The starting design is a 114-residue nanobody aimed at the outer membrane protein assembly factor BamE from Candidatus Nitrohelix vancouverensis. Every structure and effect described here is computed by prediction, and none is measured.

Target sequence: MCLALVLCLGLAACGTTGQKFDENLFGSIENGKTTQKEILDMFGPPYQKGLENGDFIWVYEYNKYNLLSGNVSKDLHISFDRDGIVKSHQFMSN

Starting nanobody: QVQLQESGGGLVQAGGSLRLSCAASGSISRIFEMGWYRQAPGKQREFVAISLVGGTHYAGSVKGRFTISRDNAKNTVYLQMNSLEPEDTAVYYCNVFGESGEYWGQGTQVTVSA

Predicted starting complex, target first:
Amino acid sequence: MCLALVLCLGLAACGTTGQKFDENLFGSIENGKTTQKEILDMFGPPYQKGLENGDFIWVYEYNKYNLLSGNVSKDLHISFDRDGIVKSHQFMSN
Amino acid sequence: QVQLQESGGGLVQAGGSLRLSCAASGSISRIFEMGWYRQAPGKQREFVAISLVGGTHYAGSVKGRFTISRDNAKNTVYLQMNSLEPEDTAVYYCNVFGESGEYWGQGTQVTVSA
């Protein structure tokens, strides 16, 4: 849960954007097989949706700011064909 | 741009039913997904139901009680809410994803009294 912006400024060591998702499930995604419904079951609704060259794009994003322990940044980008089947996926974390 | 008009919210007793509607209009040529989210006071907005290209999907807390449906000719999505509980009290937001991007409605209040 993200704290109020005023509190985050006063506690620059603490802040969150996006929603936590279970990155351990990333390895269960199979290009050409996994469906949008299965992705929703794994990770819940995406933080952001888009289109790229006719493909559906879902973005999962989680950022946590902590001056003492460093920042956490996790991003999962998933593209789907027009039938709602995963074409590709990329997980990035620091 | 795209305008979303939600309706059907209101006050209902526990165990009752409501039907929400959301009509999309304006400069939108193709709609891929239509769905519903909700936000209770002091909580993050949460997923309720969505009509995807591959079918429908529901949050676990509403499955079996809520039904989403679409009328593509009218660019309208519906949410039939049955067996309402006080915990369903929230502002319900329509969400539309189409060729021109993602859009959100302004929300309609649903209040379920004990």

Numbering runs sequentially along each chain, without an antibody scheme. The nanobody's CDR1 and CDR3 lie against the target's strand residues Lys49, Gly50, Leu51 and Phe56, with CDR1 also reaching loop residue Arg82. CDR2 meets the helix bearing Gln36, Lys37, Leu40 and Asp41, while the framework rests on the target's Pro45. Each step makes one mutation in the incumbent, the best nanobody so far.

## Step 1: position 98

What does mutating Gly98 to Met in CDR3 do to binding? Predicted binding falls. Glycine only grazes the target's Leu51, and the much longer methionine does no more. Meanwhile the binder's Phe32 loses contact with the target's Arg82, so the added bulk seems to disturb its surroundings without gaining anything.

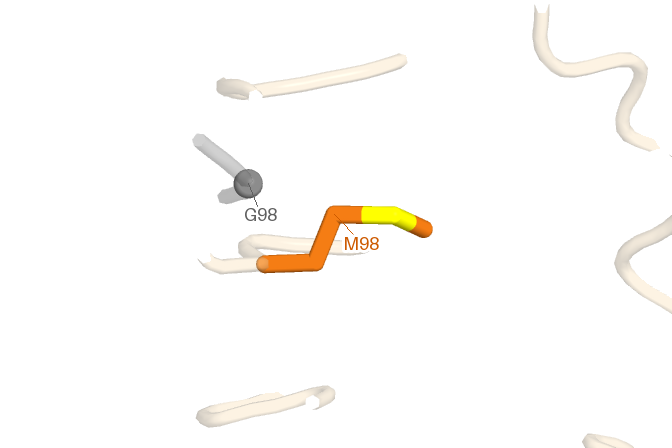
Gly98 to Met, with the old side chain gray and the new one orange; target residues, blue in these close-ups, are too distant to appear here. Dashes in these pictures mark polar contacts in a single prediction; only those that persist from model to model count as bonds in the text.

## Step 2: position 50

Were CDR2 to carry Ile50 to Leu, how would it fare? Likely worse than the incumbent. Isoleucine brushes the target's Leu40 and Lys49, whereas leucine settles against Leu40. The binder's Phe32 again leaves the target's Arg82, which may outweigh that local gain.

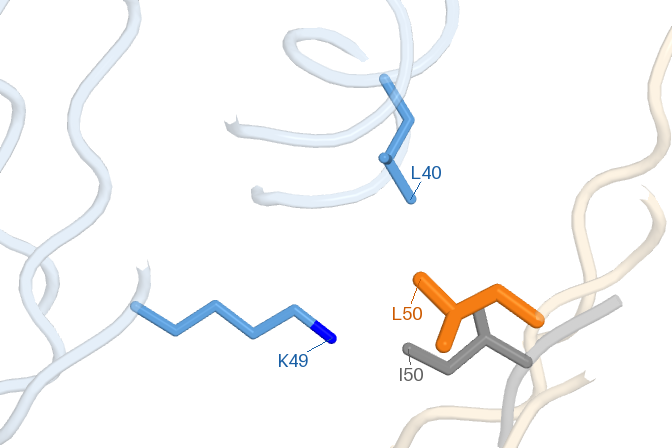
Ile50 to Leu beside the target's Leu40 and Lys49.

## Step 3: position 53

After Val53 to Pro in CDR2, how well does the nanobody bind? Probably less well than before. Valine lies against the target's Phe56 and Asp83, and proline keeps only Phe56. Its ring also constrains the backbone, which may suit this loop poorly.

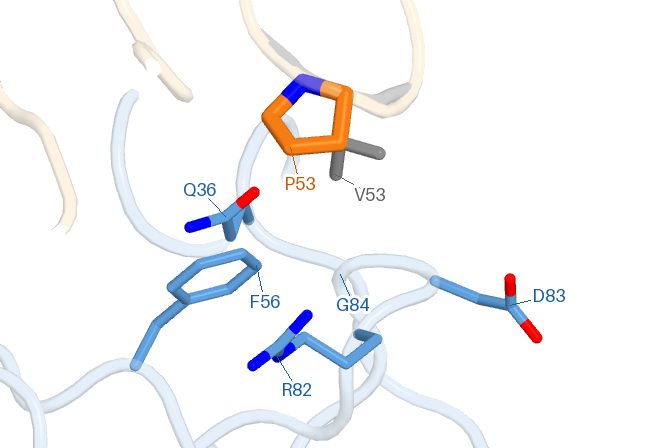
Val53 to Pro near the target's Gln36, Phe56, Arg82, Asp83 and Gly84.

## Step 4: position 97

Can I order Phe97 to Trp in CDR3 without losing binding? No, binding is predicted to drop. Tryptophan keeps phenylalanine's contacts with the target's Lys49, Gly50 and Phe56 but misses Leu51. The binder's Arg30 and Glu33 gain contacts, while its Phe32 leaves the target's Arg82 and its His57 loses a hydrogen bond to the target's Asp41. The larger ring may force a less favorable seating.

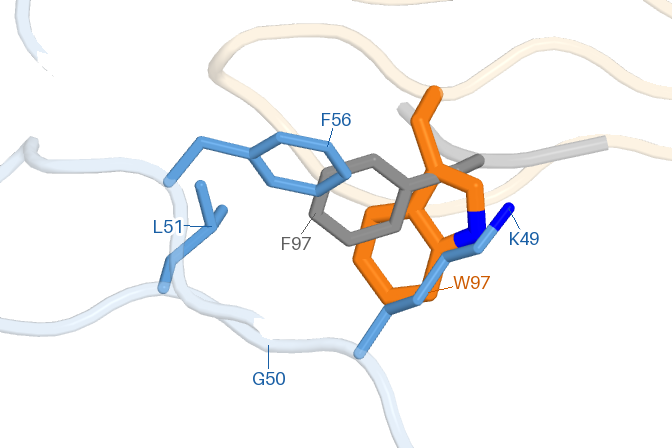
Phe97 to Trp against the target's Lys49, Gly50, Leu51 and Phe56.

## Step 5: position 33

Does Glu33 to Asp in CDR1 at least match the incumbent? Yes, and it is predicted to surpass it. The shorter acid keeps the salt bridge to the target's Lys49 but gives up a hydrogen bond to Gln36. The contacts alone do not explain the gain, though a less flexible side chain may pair with lysine at lower cost. Asp33 is carried forward.

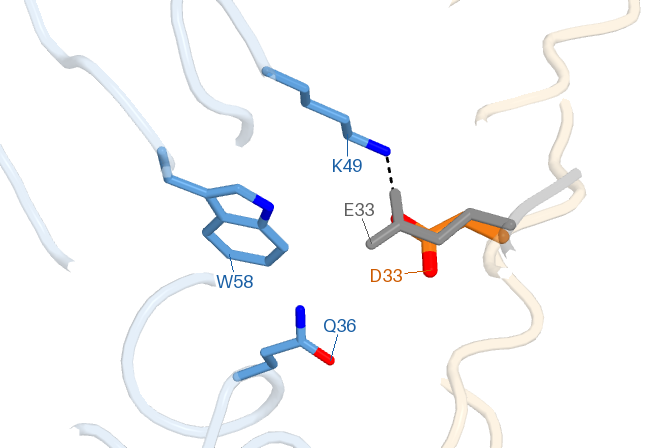
Glu33 to Asp among the target's Gln36, Lys49 and Trp58.

## Step 6: position 97

What is the consequence of Phe97 to Asp? Predicted binding is greatly reduced. The incumbent's ring covers the target's Lys49, Gly50 and Leu51, but with aspartate the nanobody cannot be placed reliably at all. A nearby lysine apparently does not make a small acid a substitute for broad nonpolar contact.

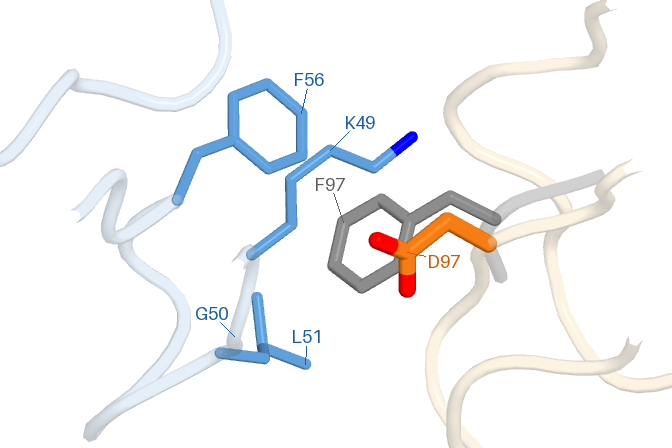
Phe97 to Asp with the target's Lys49, Gly50, Leu51 and Phe56.

## Step 7: position 97

How would Phe97 to Thr fare against the incumbent? Likely far worse. Threonine trades the ring's packing for a hydrogen bond to the target's Lys49. The binder's Asn95 and Glu102 also engage that lysine and its Leu52 reaches the target's Leu40, but its Phe32 leaves the target's Leu51. These additions seem unable to replace a well-fitted phenyl ring.

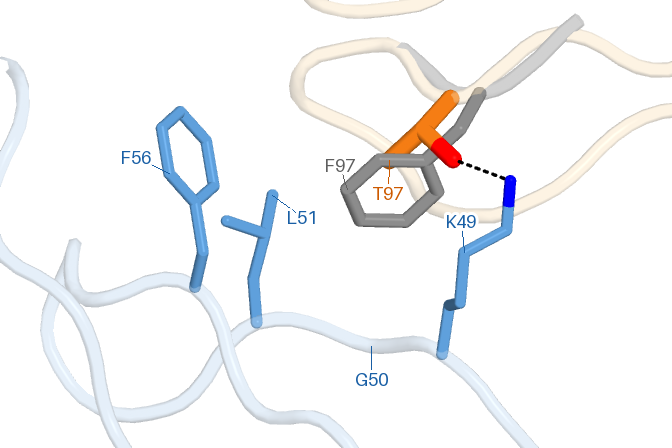
Phe97 to Thr with the target's Lys49, Gly50, Leu51 and Phe56.

## Step 8: position 32

How well does the nanobody bind after Phe32 to Leu in CDR1? Probably about as well as before. Leucine keeps the target's Phe56 and exchanges Leu51 and Arg82 for Gln36. The binder's Arg30, Asp33 and Leu52 pick up the target's Arg82, Gln36 and Lys37, respectively. A sizeable nonpolar side chain seems sufficient here, and the incumbent keeps Phe32.

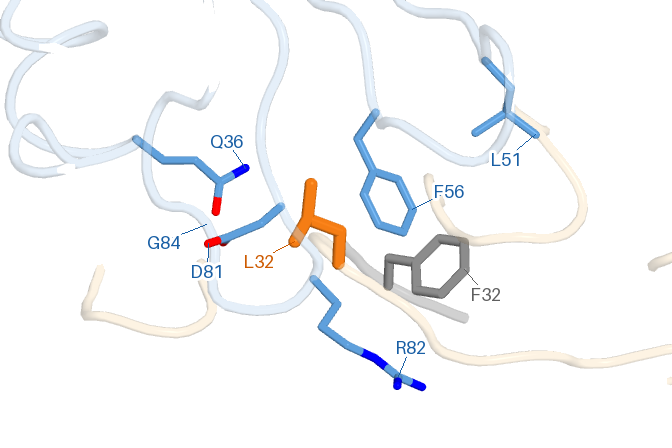
Phe32 to Leu near the target's Gln36, Leu51, Phe56, Asp81, Arg82 and Gly84.

## Step 9: position 99

Can I order Glu99 to Gly in CDR3 without worrying about binding? Yes, predicted binding holds steady. The salt bridge to the target's Arg82 disappears, and glycine merely skims Leu51. That charge pair seems to add little in this design. With no gain, Glu99 stays.

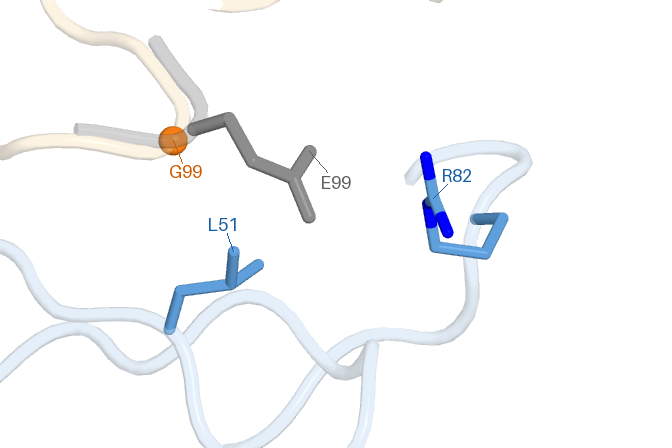
Glu99 to Gly near the target's Leu51 and Arg82.

## Step 10: position 30

Does Arg30 to Tyr in CDR1 meet the incumbent's standard? Yes, and it is expected to exceed it. Arginine puts a positive charge near the target's positive Arg82. Tyrosine removes that pairing, lies against the target's Phe56 and Arg82, and hydrogen-bonds to the Arg82 backbone. The binder's Phe32 also shifts from the target's Leu51 to Gln36, Phe80 and Gly84. Less repulsion and better packing plausibly both help, and Tyr30 joins Asp33 in the incumbent.

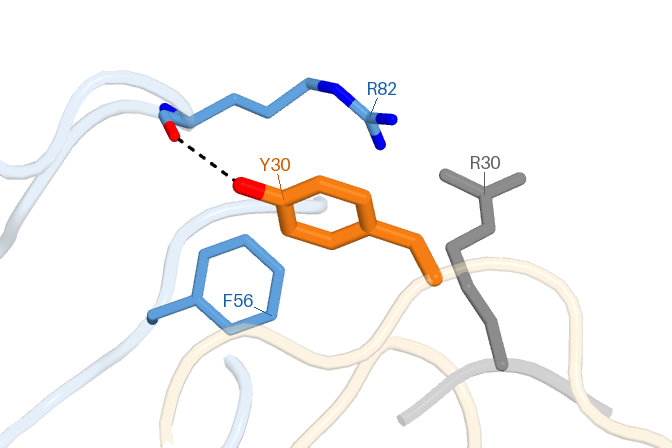
Arg30 to Tyr beside the target's Phe56 and Arg82.

## Step 11: position 99

What does Glu99 to Met do to binding? Predicted binding falls sharply. Glutamate now touches the target's Phe56 as well as pairing with Arg82, whereas methionine only grazes Leu51 and Arg82. The binder's Phe32 regains the target's Leu51, but its Tyr30 loses its hold on the target's Phe56 and Arg82. Since glycine was tolerated before Tyr30 arrived, the cause may be methionine's bulk or a new reliance on glutamate.

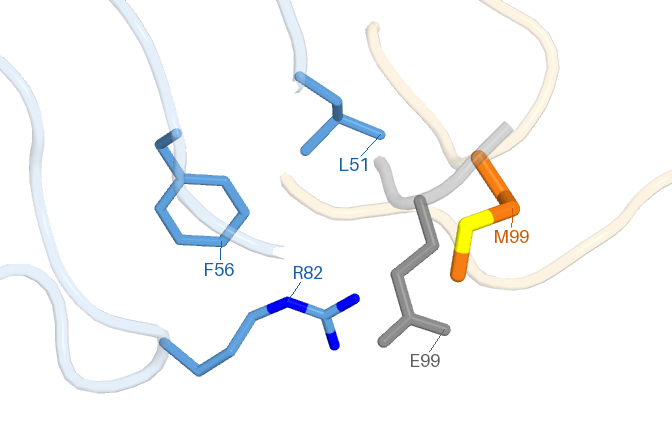
Glu99 to Met near the target's Leu51, Phe56 and Arg82.

## Step 12: position 52

Were CDR2 to carry Leu52 to Asn, how would it compare? Likely far worse than the incumbent. Leucine nestles among the target's Gln36, Lys37, Leu40 and Trp58, while the asparagine variant finds no dependable binding position. A polar amide of similar size probably cannot supply the hydrophobic contact that Leu40 and Trp58 favor.

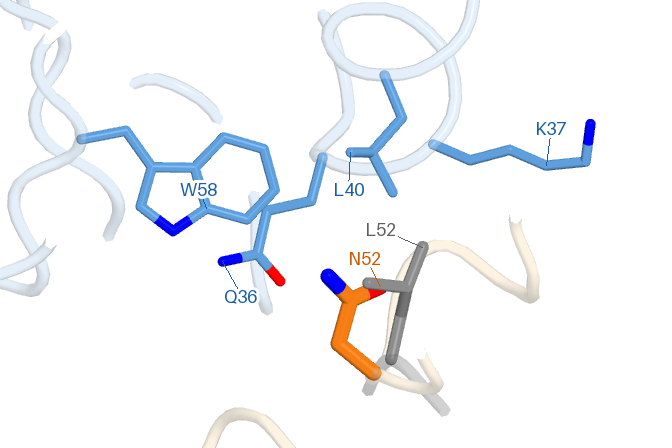
Leu52 to Asn among the target's Gln36, Lys37, Leu40 and Trp58.

## Step 13: position 95

After Asn95 to Glu in CDR3, how well does the nanobody bind? Probably about the same. A hydrogen bond to the target's Lys49 becomes a salt bridge with some packing. That lysine already pairs with the binder's Asp33, so another acid may add little. Asn95 remains.

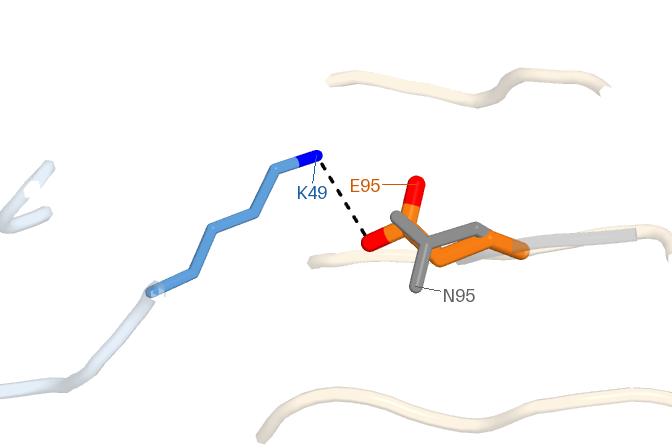
Asn95 to Glu beside the target's Lys49.

## Step 14: position 32

Can I order Phe32 to Ala without losing binding? No, a large drop is predicted. Phenylalanine spans the target's Gln36, Phe56, Phe80, Arg82 and Gly84, and alanine reaches only Phe56. The binder's Glu99 presses closer to the target's Arg82, but its Asp33 and Val53 lose hydrogen bonds to the target's Gln36, and Asp33 also loses one to Trp58. Taken with the earlier leucine result, this suggests that nonpolar bulk here supports the neighboring contacts.

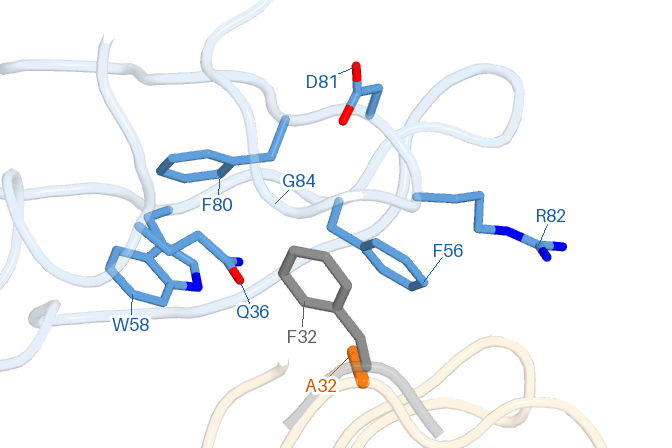
Phe32 to Ala near the target's Gln36, Phe56, Trp58, Phe80, Asp81, Arg82 and Gly84.

## Step 15: position 30

Is Tyr30 to Asp at least as good as the incumbent? No, it is predicted to fall short. Aspartate could in principle pair with the target's Arg82, yet it makes no lasting contact. Tyrosine's packing and backbone hydrogen bond are gone, suggesting that its value goes beyond removing a positive charge.

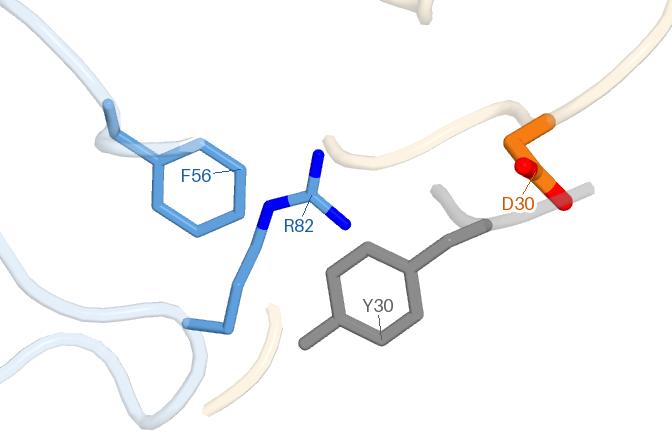
Tyr30 to Asp near the target's Phe56 and Arg82.

## Step 16: position 53

What is the effect of Val53 to Thr? Predicted binding is much weaker. Valine touches the target's Asp83 and hydrogen-bonds through its backbone to Gln36, while threonine holds neither. The binder's Tyr30 also lets go of the target's Phe56 and Arg82, though its Phe32 regains the target's Leu51. Threonine mimics valine's shape and proline is nonpolar, so this site may need both valine's shape and its nonpolar character.

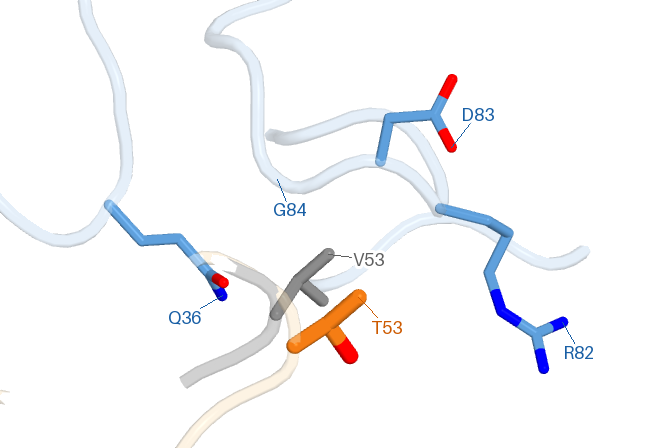
Val53 to Thr near the target's Gln36, Arg82, Asp83 and Gly84.

## The final design

The best design carries Glu33 to Asp and Arg30 to Tyr. It is predicted to bind far better than the start, with moderate confidence in the modelled interface.

Final nanobody: QVQLQESGGGLVQAGGSLRLSCAASGSISYIFDMGWYRQAPGKQREFVAISLVGGTHYAGSVKGRFTISRDNAKNTVYLQMNSLEPEDTAVYYCNVFGESGEYWGQGTQVTVSA

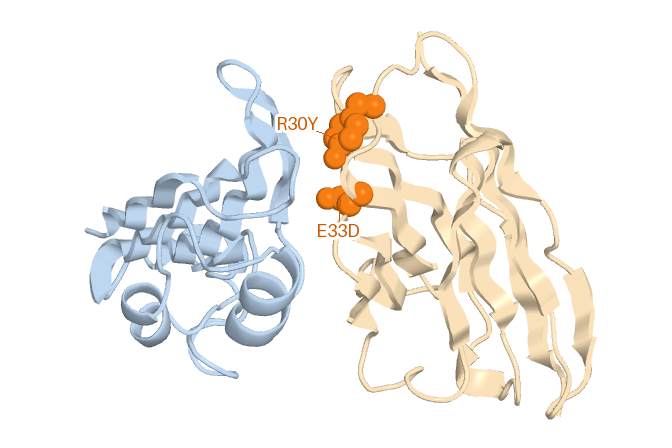
The final complex, with the target pale blue, the binder pale orange and the changed side chains as orange spheres.

What does this target want from a binder? The predictions favor well-fitted nonpolar side chains at the center: Phe97 over the target's strand from Lys49 to Leu51, Leu52 against its Leu40 and Trp58, Val53 beside its Asp83, and a large residue such as Phe32 on its Phe56. Around these, they favor Tyr30 against the target's Arg82 and the short acid Asp33 paired with its Lys49, with Glu99 kept alongside Tyr30.

They disfavor polar replacements at binder positions 52, 53 and 97, proline at 53, tryptophan at 97, alanine at 32, leucine at 50, and methionine at 98 or 99. At position 30, both charged residues tried do worse than tyrosine, and an extra salt bridge from position 95 brings no predicted benefit.